# A nanobody at the strands and helices of a STAS domain

The starting design is a nanobody that lies across several β-strands of its target, a STAS domain-containing protein, and reaches toward a neighbouring helix. Every structure and binding effect described here comes from computation, not experiment.

Target sequence: MASNFQISSIKKNHNLHLRLYGDFDVTSAQELINTLLTHGAGYCDIFIDTNNLEAIHPFGRDTLQMNLNNFKKQLNNLFFIGTNKHKIAPN

Starting nanobody: QLQLVESGGGLVQPGGSLRLSCEASGFTVSSNVMAWYRQAPGKQRELVAFISSSDFLNYADSVKGRFTISRDNAKNTVYLQMNSLRPEDTAIYYCAKLEPSWSLSGDAYWGKGTPVTVSS

Computed backbone of the complex, before any changes:
């Protein structure tokens, strides 16, 4: 796990807004996946805010991509937003 | 056929206000995440604000407190009220319908844009 990685959440009106901070590596991606699959099913829309990410390592996106079908099966809608979204979003 | 038609852009002095409109057809704005993006010359398109299907609002830090996103479900229209405009707000403003991450259609469906110039 990247030692500086943090997920901050805002929950409102059946929306979940997750702000990502710090470095994004395979371990960071696993923490995000755990958060989504453990806590995400009760929300209509989930937003992954990438604005505060720092260093982004190449395999983090691949790790999220491997879980795309699980997200599809368990979550209603998942959106990646912010300046770094193309570096980590699946697809 | 989906369409997004933006309007309300123009030339305005610093400190001024504009209200942008985005009329949607082919889908309902109330059931979707609707957003405003902007693209300044030589820069990447950036998210300005969004409104979710259940009225969760989000704003870029650079516009927070100055801009307000809203929608009128009866008119199938999304608005961006822009107050206290600054020269750095100069950009083409795009309305968007956001797509979920598993969509094969990409990140969003885009309007044509409406230009906003903030200049003395």
């Amino acid at each position: 796990m990247a030692s500086n990685f943090q997920i901050s959440s805002i929950k409102k009106n059946h929306n979940l807004h997750l702000r990502l901070y710090g470095d994004f590596d395979v371990t960071s991606a696993q923490e995000l996946i755990n958060t989504l699959l453990t806590h995400g099913a009760g929300y209509c829309d989930i937003f992954i805010d990438t604005n505060n990410l720092e260093a982004i390592h190449p395999f983090g996106r691949d790790t999220l991509q491997m879980n795309l079908n699980n997200f599809k099966k368990q979550l209603n809608n998942l959106f990646f937003i912010g300046t770094n979204k193309h570096k980590i979003a699946p697809n | 056929q989906l369409q997004l038609v933006e309007s309300g852009g123009g030339l305005v002095q610093p400190g001024g206000s504009l209200r942008l409109s985005c009329e949607a057809s082919g889908f309902t704005v109330s059931s979707n995440v609707m957003a405003w993006y902007r693209q300044a010359p030589g820069k990447q398109r950036e998210l300005v604000a969004f409104i979710s299907s259940s009225d969760f609002l989000n704003y870029a830090d650079s516009v927070k407190g100055r801009f307000t996103i809203s929608r009128d479900n009866a008119k199938n229209t999304v608005y961006l009220q822009m107050n206290s405009l600054r020269p750095e707000d100069t950009a083409i403003y795009y309305c968007a319908k956001l797509e979920p991450s598993w969509s094969l259609s990409g990140d969003a469906y885009w309007g044509k844009g409406t230009p906003v110039t903030v200049s003395s």

Residues are numbered sequentially along each chain, without an antibody numbering scheme. At the centre, binder V33, L47, F50 and L98 cover a hydrophobic patch formed by target F47, F79 and I81. On one side, CDR2 rests F56 against target K12, N15, H17 and F47, while its serines hydrogen-bond to target N13, N15 and D45. On the other, CDR3 pairs the backbone of S101 with that of target L78 and lays W102 between target F71 and L78. Binder D107 forms a salt bridge with target K85.

## Where CDR2 and CDR3 meet the strands

The first variant combines F56Y and L98I, and it scores about level with the starting design. The tyrosine adds a hydrogen bond to target H17 and touches I10, while the isoleucine meets target F79 as leucine does. However, binder S52, S53 and S54 lose hydrogen bonds to target N15, D45 and N13, respectively. Gains and losses may cancel, and the starting design remains the current lead.

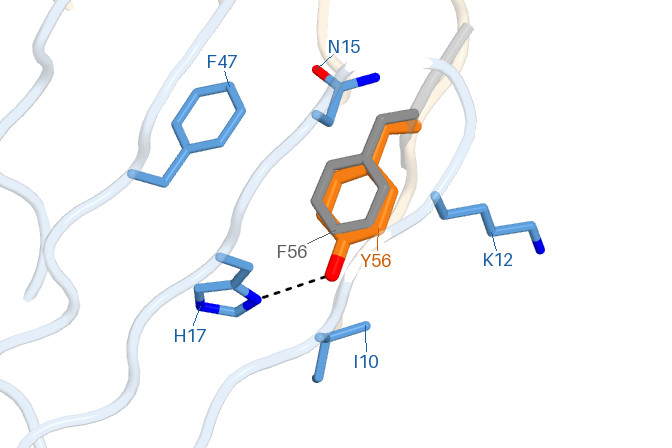
F56Y is shown with the old side chain in gray, the new one in orange, and target I10, K12, N15, H17 and F47 in blue. The close-ups each come from a single predicted structure, whose polar contacts are dashed; the text follows the consensus of the predictions, so the two can differ.

P100S with S103G is predicted to weaken binding greatly. In the current lead, binder P100 leans on target N77 and F79, and binder S103 only grazes target N91. The variant cannot be placed reliably on the target. Removing a proline and adding a glycine both free the backbone, so CDR3 may lose its shape, though neither substitution can be blamed alone.

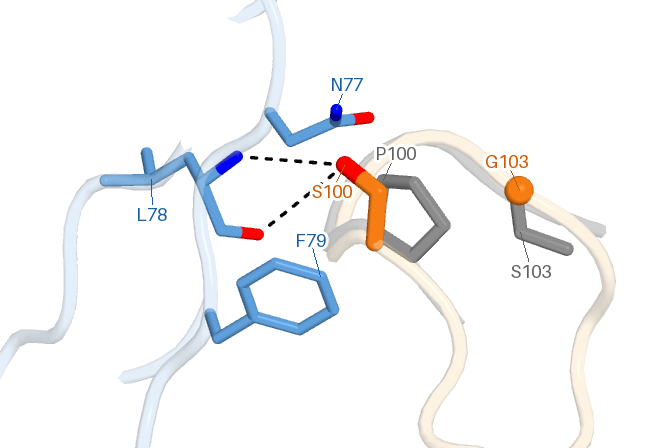
P100S and S103G are shown beside target N77, L78 and F79.

Pairing S52N with S101M is expected to enhance affinity, and this variant becomes the current lead. Binder N52 gives up serine's contact with target F47, keeps the hydrogen bond to N15 and reaches D45. Binder M101 retains the backbone pairing with target L78 and extends a nonpolar side chain among L68, F71, L78, F80 and P90. Either change could outweigh the hydrogen bonds lost, including those from binder S53 to target D45 and binder S54 to target N13.

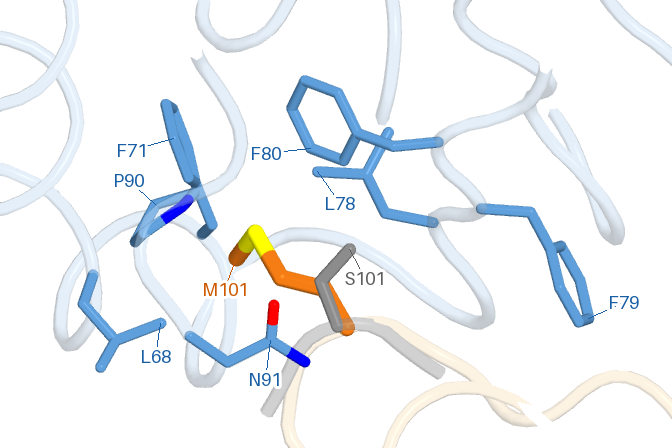
S101M is shown among target L68, F71, L78, F79, F80, P90 and N91.

## Over target F47 and F79

For P100T, the predicted effect is strongly negative. Proline lies against target F79, whereas the threonine variant yields no trustworthy model of the complex. This single substitution shows that position 100 is sensitive in itself, probably because the proline ring both supplies a nonpolar surface and restrains the loop just ahead of its backbone pairing.

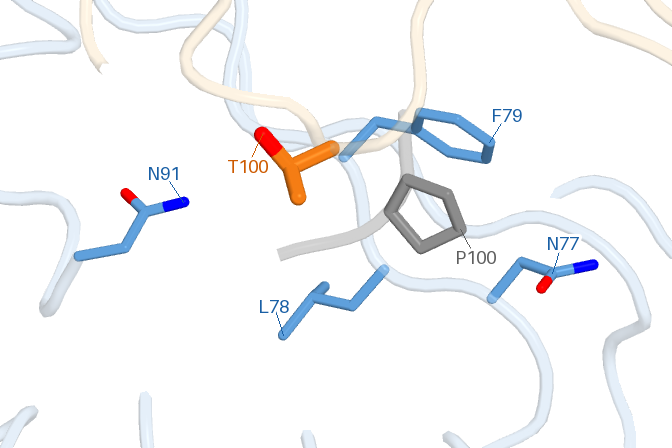
P100T is laid onto the earlier design's pose, near target N77, L78, F79 and N91.

V33K, in CDR1, scores far below the current lead. Valine fits against target F47 and F79, and with lysine no dependable binding arrangement emerges. A long, charged side chain is likely to be costly to bury against these rings, even with the acidic target D45 nearby.

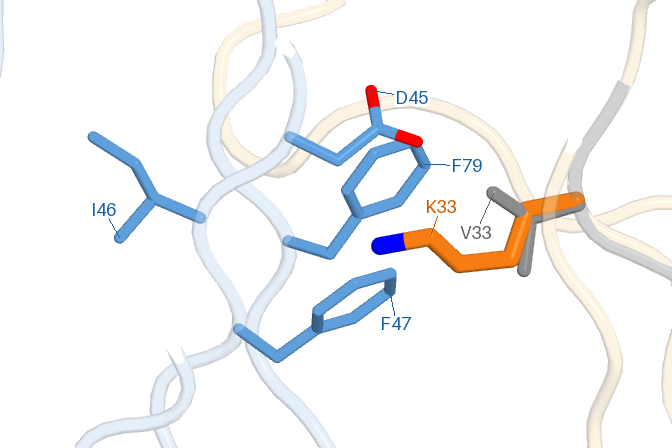
V33K is overlaid on the earlier design's pose, with target D45, I46, F47 and F79.

## The flanks at target H17 and F71

F56H is expected to reduce affinity. Phenylalanine spans target K12, N15, H17 and F47, but histidine keeps only the contact with N15. A new hydrogen bond from binder Y37 to target K85 does not compensate. The smaller, more polar ring seems to cover this surface less well.

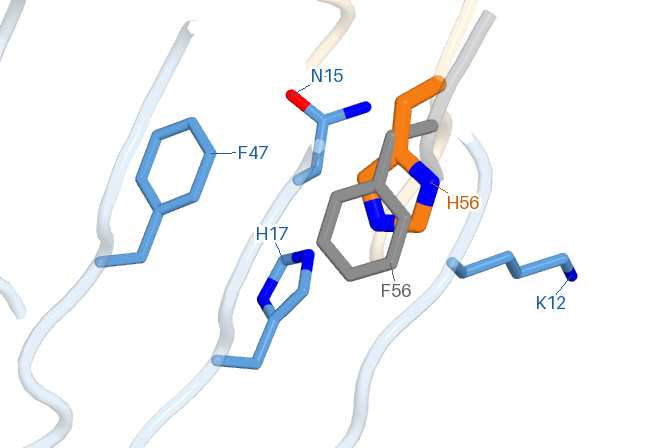
F56H is shown against target K12, N15, H17 and F47.

Together, F56N and W102Q bring a predicted loss. Binder N56 hydrogen-bonds to the backbone of target K12 but no longer reaches H17 or F47. Binder Q102 bonds to the backbones of target N76 and L78 but gives up tryptophan's contacts with F71 and L75. Other losses include the salt bridge from binder D107 to target K85. Polar bonds appear to be a poor trade for broad aromatic contact, although the cost cannot be divided between the substitutions.

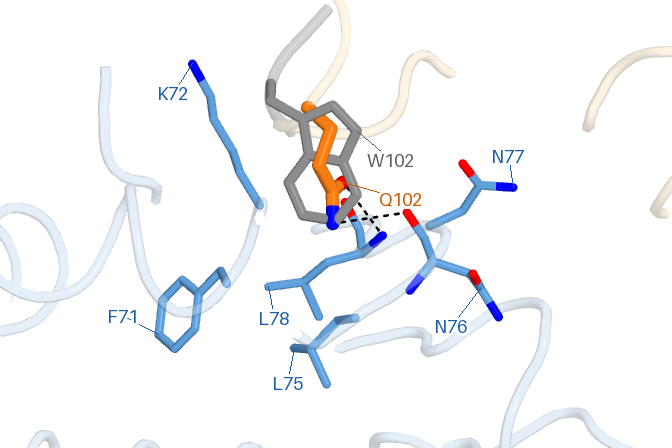
W102Q is shown with target F71, K72, L75, N76, N77 and L78.

The reversion N52S scores below the current lead. Serine keeps the hydrogen bond to target N15 and regains contact with F47, but it does not reach D45, and binder F56 slips off target F47. With M101 in the binder, asparagine is therefore preferred at 52, plausibly because it bridges target N15 and D45.

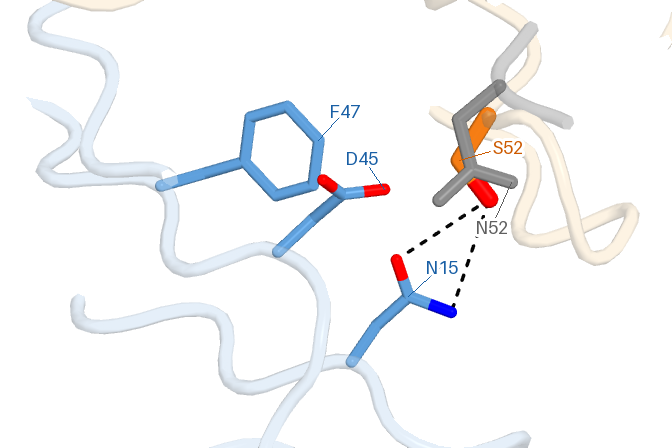
N52S is shown next to target N15, D45 and F47.

F56Y on its own is predicted to strengthen binding. Tyrosine preserves phenylalanine's contacts with target K12, N15, H17 and F47 and adds a hydrogen bond to H17. Unlike histidine or asparagine, it offers a polar group while keeping the six-membered ring, which probably explains the gain. The current lead now carries S52N, F56Y and S101M.

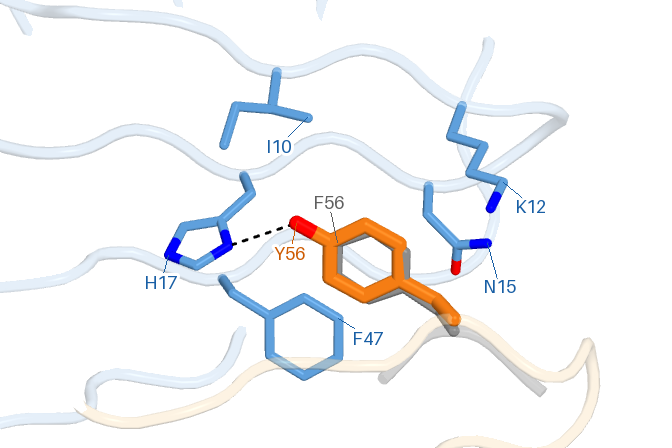
F56Y is shown beside target I10, K12, N15, H17 and F47.

## The central patch and its polar rim

L98I has a negative predicted effect. Both isomers touch target F79, and the only added contact is between binder N52 and target F47, so the contacts do not explain the loss. The result does suggest that L98I masks a benefit of F56Y in the first variant.

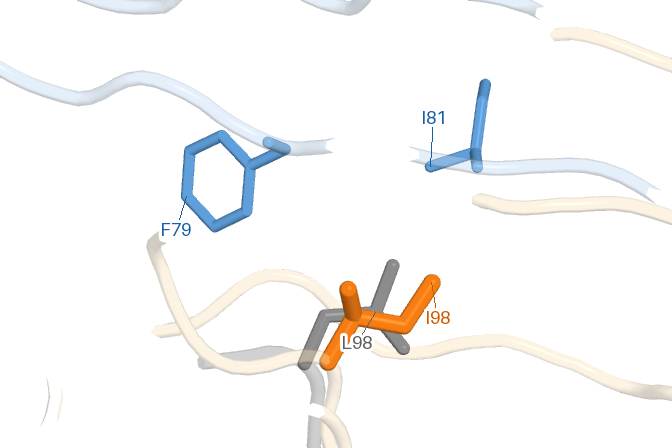
L98I is shown with target F79 and I81.

A variant carrying N52F and P100D is expected to reduce affinity sharply. No reliable complex is obtained, so any explanation rests on chemistry. Phenylalanine cannot reproduce asparagine's side-chain hydrogen bonds to target N15 and D45, and aspartate puts a charge where proline meets target N77 and F79. Either could be disruptive.

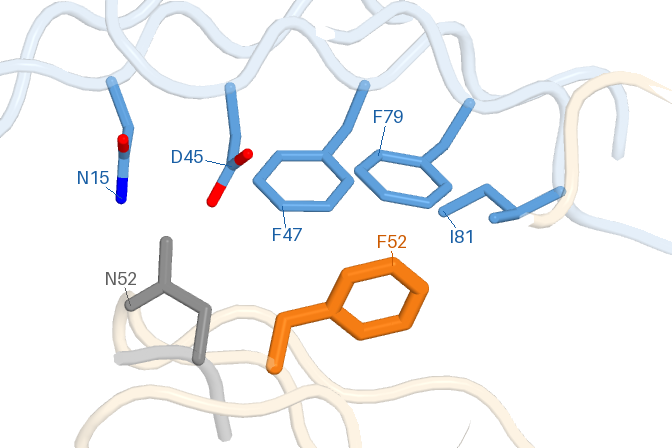
N52F is shown near target N15, D45, F47, F79 and I81.

Combining N52M with Y56H gives a large predicted loss. The nanobody's placement again becomes uncertain. Methionine lacks the amide that links target N15 and D45, and histidine may fail to cover the surface from target K12 to F47 as tyrosine does. That reading agrees with F56H, but the two effects are not separated here.

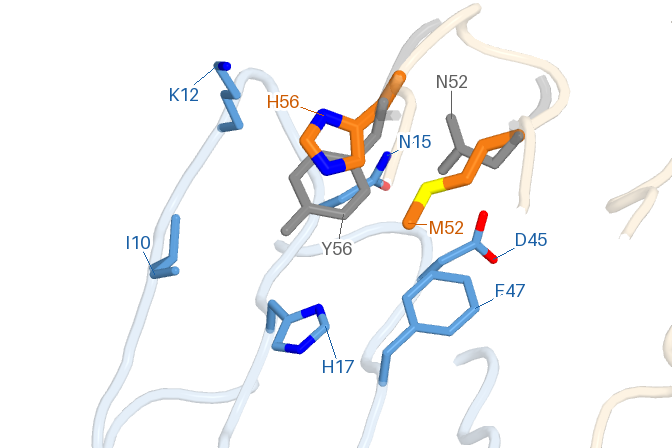
Y56H and N52M are shown among target I10, K12, N15, H17, D45 and F47.

V33Y is predicted to weaken binding severely. Valine's contacts with target F47 and F79 give way to a complex too uncertain to interpret. An aromatic side chain might seem a natural partner for those rings, but tyrosine and lysine are both much larger than valine, so limited space could account for both results.

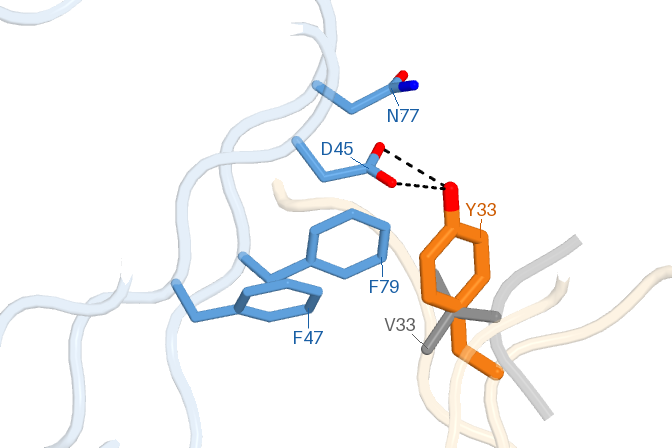
V33Y is shown beside target D45, F47, N77 and F79.

With F50R and S53I, the design scores far below the current lead. Binder F50 normally covers target F47 and I81, while binder S53 only brushes target D45. The variant has no well-defined bound position. It puts a charge over a hydrophobic surface and a hydrophobic group beside an acid, and either mismatch could be responsible.

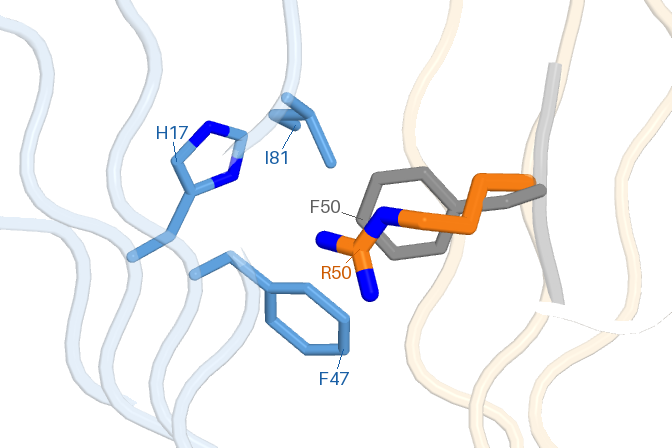
F50R is laid onto the earlier design's pose, with target H17, F47 and I81.

The predicted effect of L98Y is strongly negative. Tyrosine keeps leucine's contact with target F79 and extends to I81, and binder framework residues Y37, Q44 and R45 pick up contacts at target G82 and T83. These additions do not explain the loss. The larger ring may shift how the nanobody sits, and a broader interface need not be a better one.

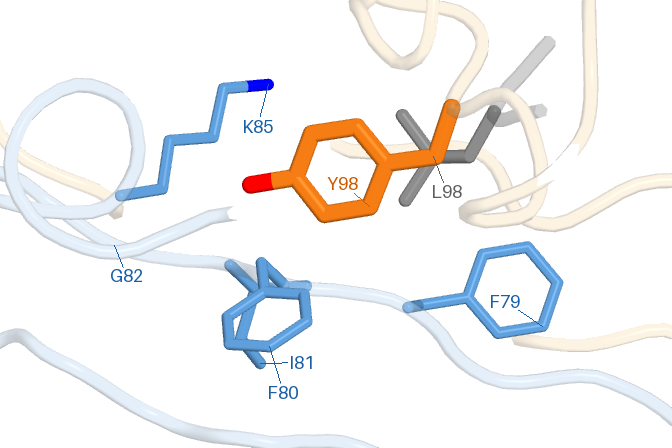
L98Y is shown with target F79, F80, I81, G82 and K85.

## Along target L78 to F80

N52S together with M101A is expected to enhance affinity greatly, and the variant becomes the current lead. Alanine gives up methionine's reach to target L68, F71 and P90, but still touches L78 and F80, keeps the backbone pairing with L78 and gains a backbone hydrogen bond to N91. Binder S52 trades the bond to target D45 for contact with F47. Binder S53 and S54 recover their bonds to target D45 and N13, and binder Y37 bonds to target K85.

Because N52S alone is a predicted loss in an earlier lead, its value may depend on the surrounding design. Perhaps a small residue at 101 lets both loops settle at once, but M101A is not tested alone.

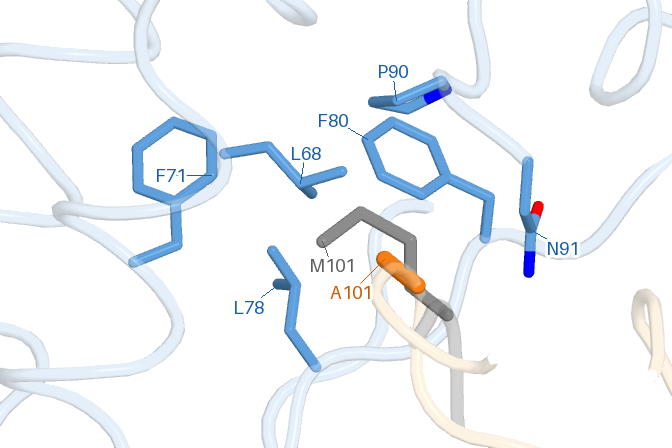
M101A is shown among target L68, F71, L78, F80, P90 and N91.

A101S with S103T scores far below the current lead. Binder S101 keeps the backbone pairing and adds a hydrogen bond to the backbone of target F80, but loses alanine's nonpolar contact with L78. Target N91 loses its bonds to the binder backbone at 100 and 101, and binder T103 makes no lasting contact. The bond from binder Y37 to target K85 also disappears. A hydroxyl may suit this nonpolar site less well than a methyl group, though threonine could also be disturbing the loop.

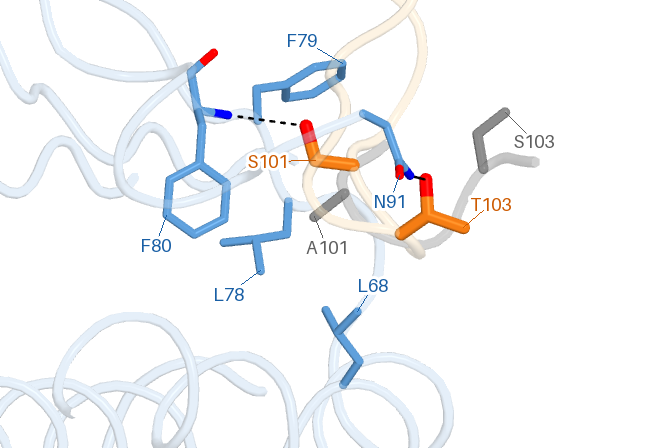
A101S and S103T are shown with target L68, L78, F79, F80 and N91.

L98V brings a large predicted loss. Valine still touches target F79, but binder S52 and S53 lose their bonds to target N15 and D45. Binder Y37 moves from target K85 to G82, and binder Q44 meets target T83. Similar framework contacts appear with L98Y, suggesting that leucine's shape helps set the angle of the whole nanobody.

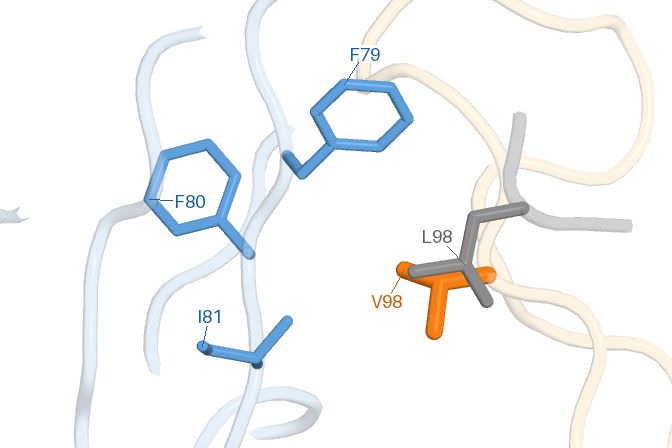
L98V is shown beside target F79, F80 and I81.

## The interface as a whole

The best design overall is the one produced by N52S with M101A, and it is predicted to bind far more strongly than the starting nanobody. Since position 52 returns to serine, its net substitutions are just F56Y and S101A.

Final nanobody: QLQLVESGGGLVQPGGSLRLSCEASGFTVSSNVMAWYRQAPGKQRELVAFISSSDYLNYADSVKGRFTISRDNAKNTVYLQMNSLRPEDTAIYYCAKLEPAWSLSGDAYWGKGTPVTVSS

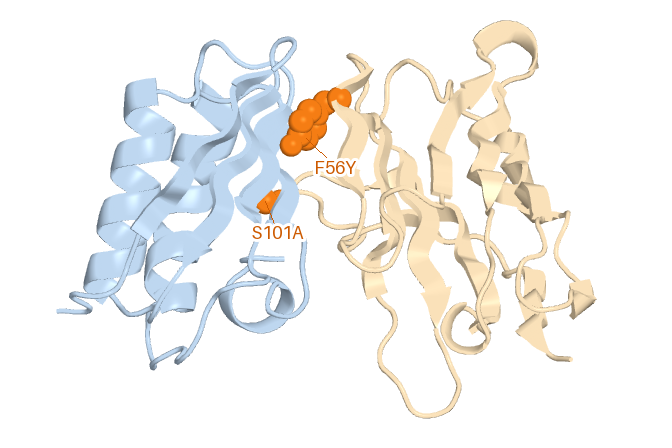
The final complex is shown with the target in pale blue, the binder in pale orange and the side chains that differ from the start as orange spheres.

The predictions favor a closely fitted, nonpolar centre over target F47, F79 and I81, with valine at binder position 33, leucine at 98 and proline at 100. Binder F50 also appears worth keeping there, as does W102 against the target helix, although each is replaced only alongside another substitution.

In CDR2, they favor tyrosine at 56, which combines broad ring contact with a hydrogen bond to target H17, and small polar residues at 52 to 54 facing target N13, N15 and D45. In CDR3, the best-scoring arrangement has alanine at 101, accompanied by serine at 52, with the backbone bonded to target L78 and N91 and binder D107 still paired with target K85.

The predictions argue against charge over the hydrophobic patch, bulk at binder positions 33 and 52, smaller polar replacements for the aromatic residues, and any of the tested substitutions for P100. At binder position 98, even isoleucine and valine are predicted losses, so this target seems to require a particular shape as well as a nonpolar surface.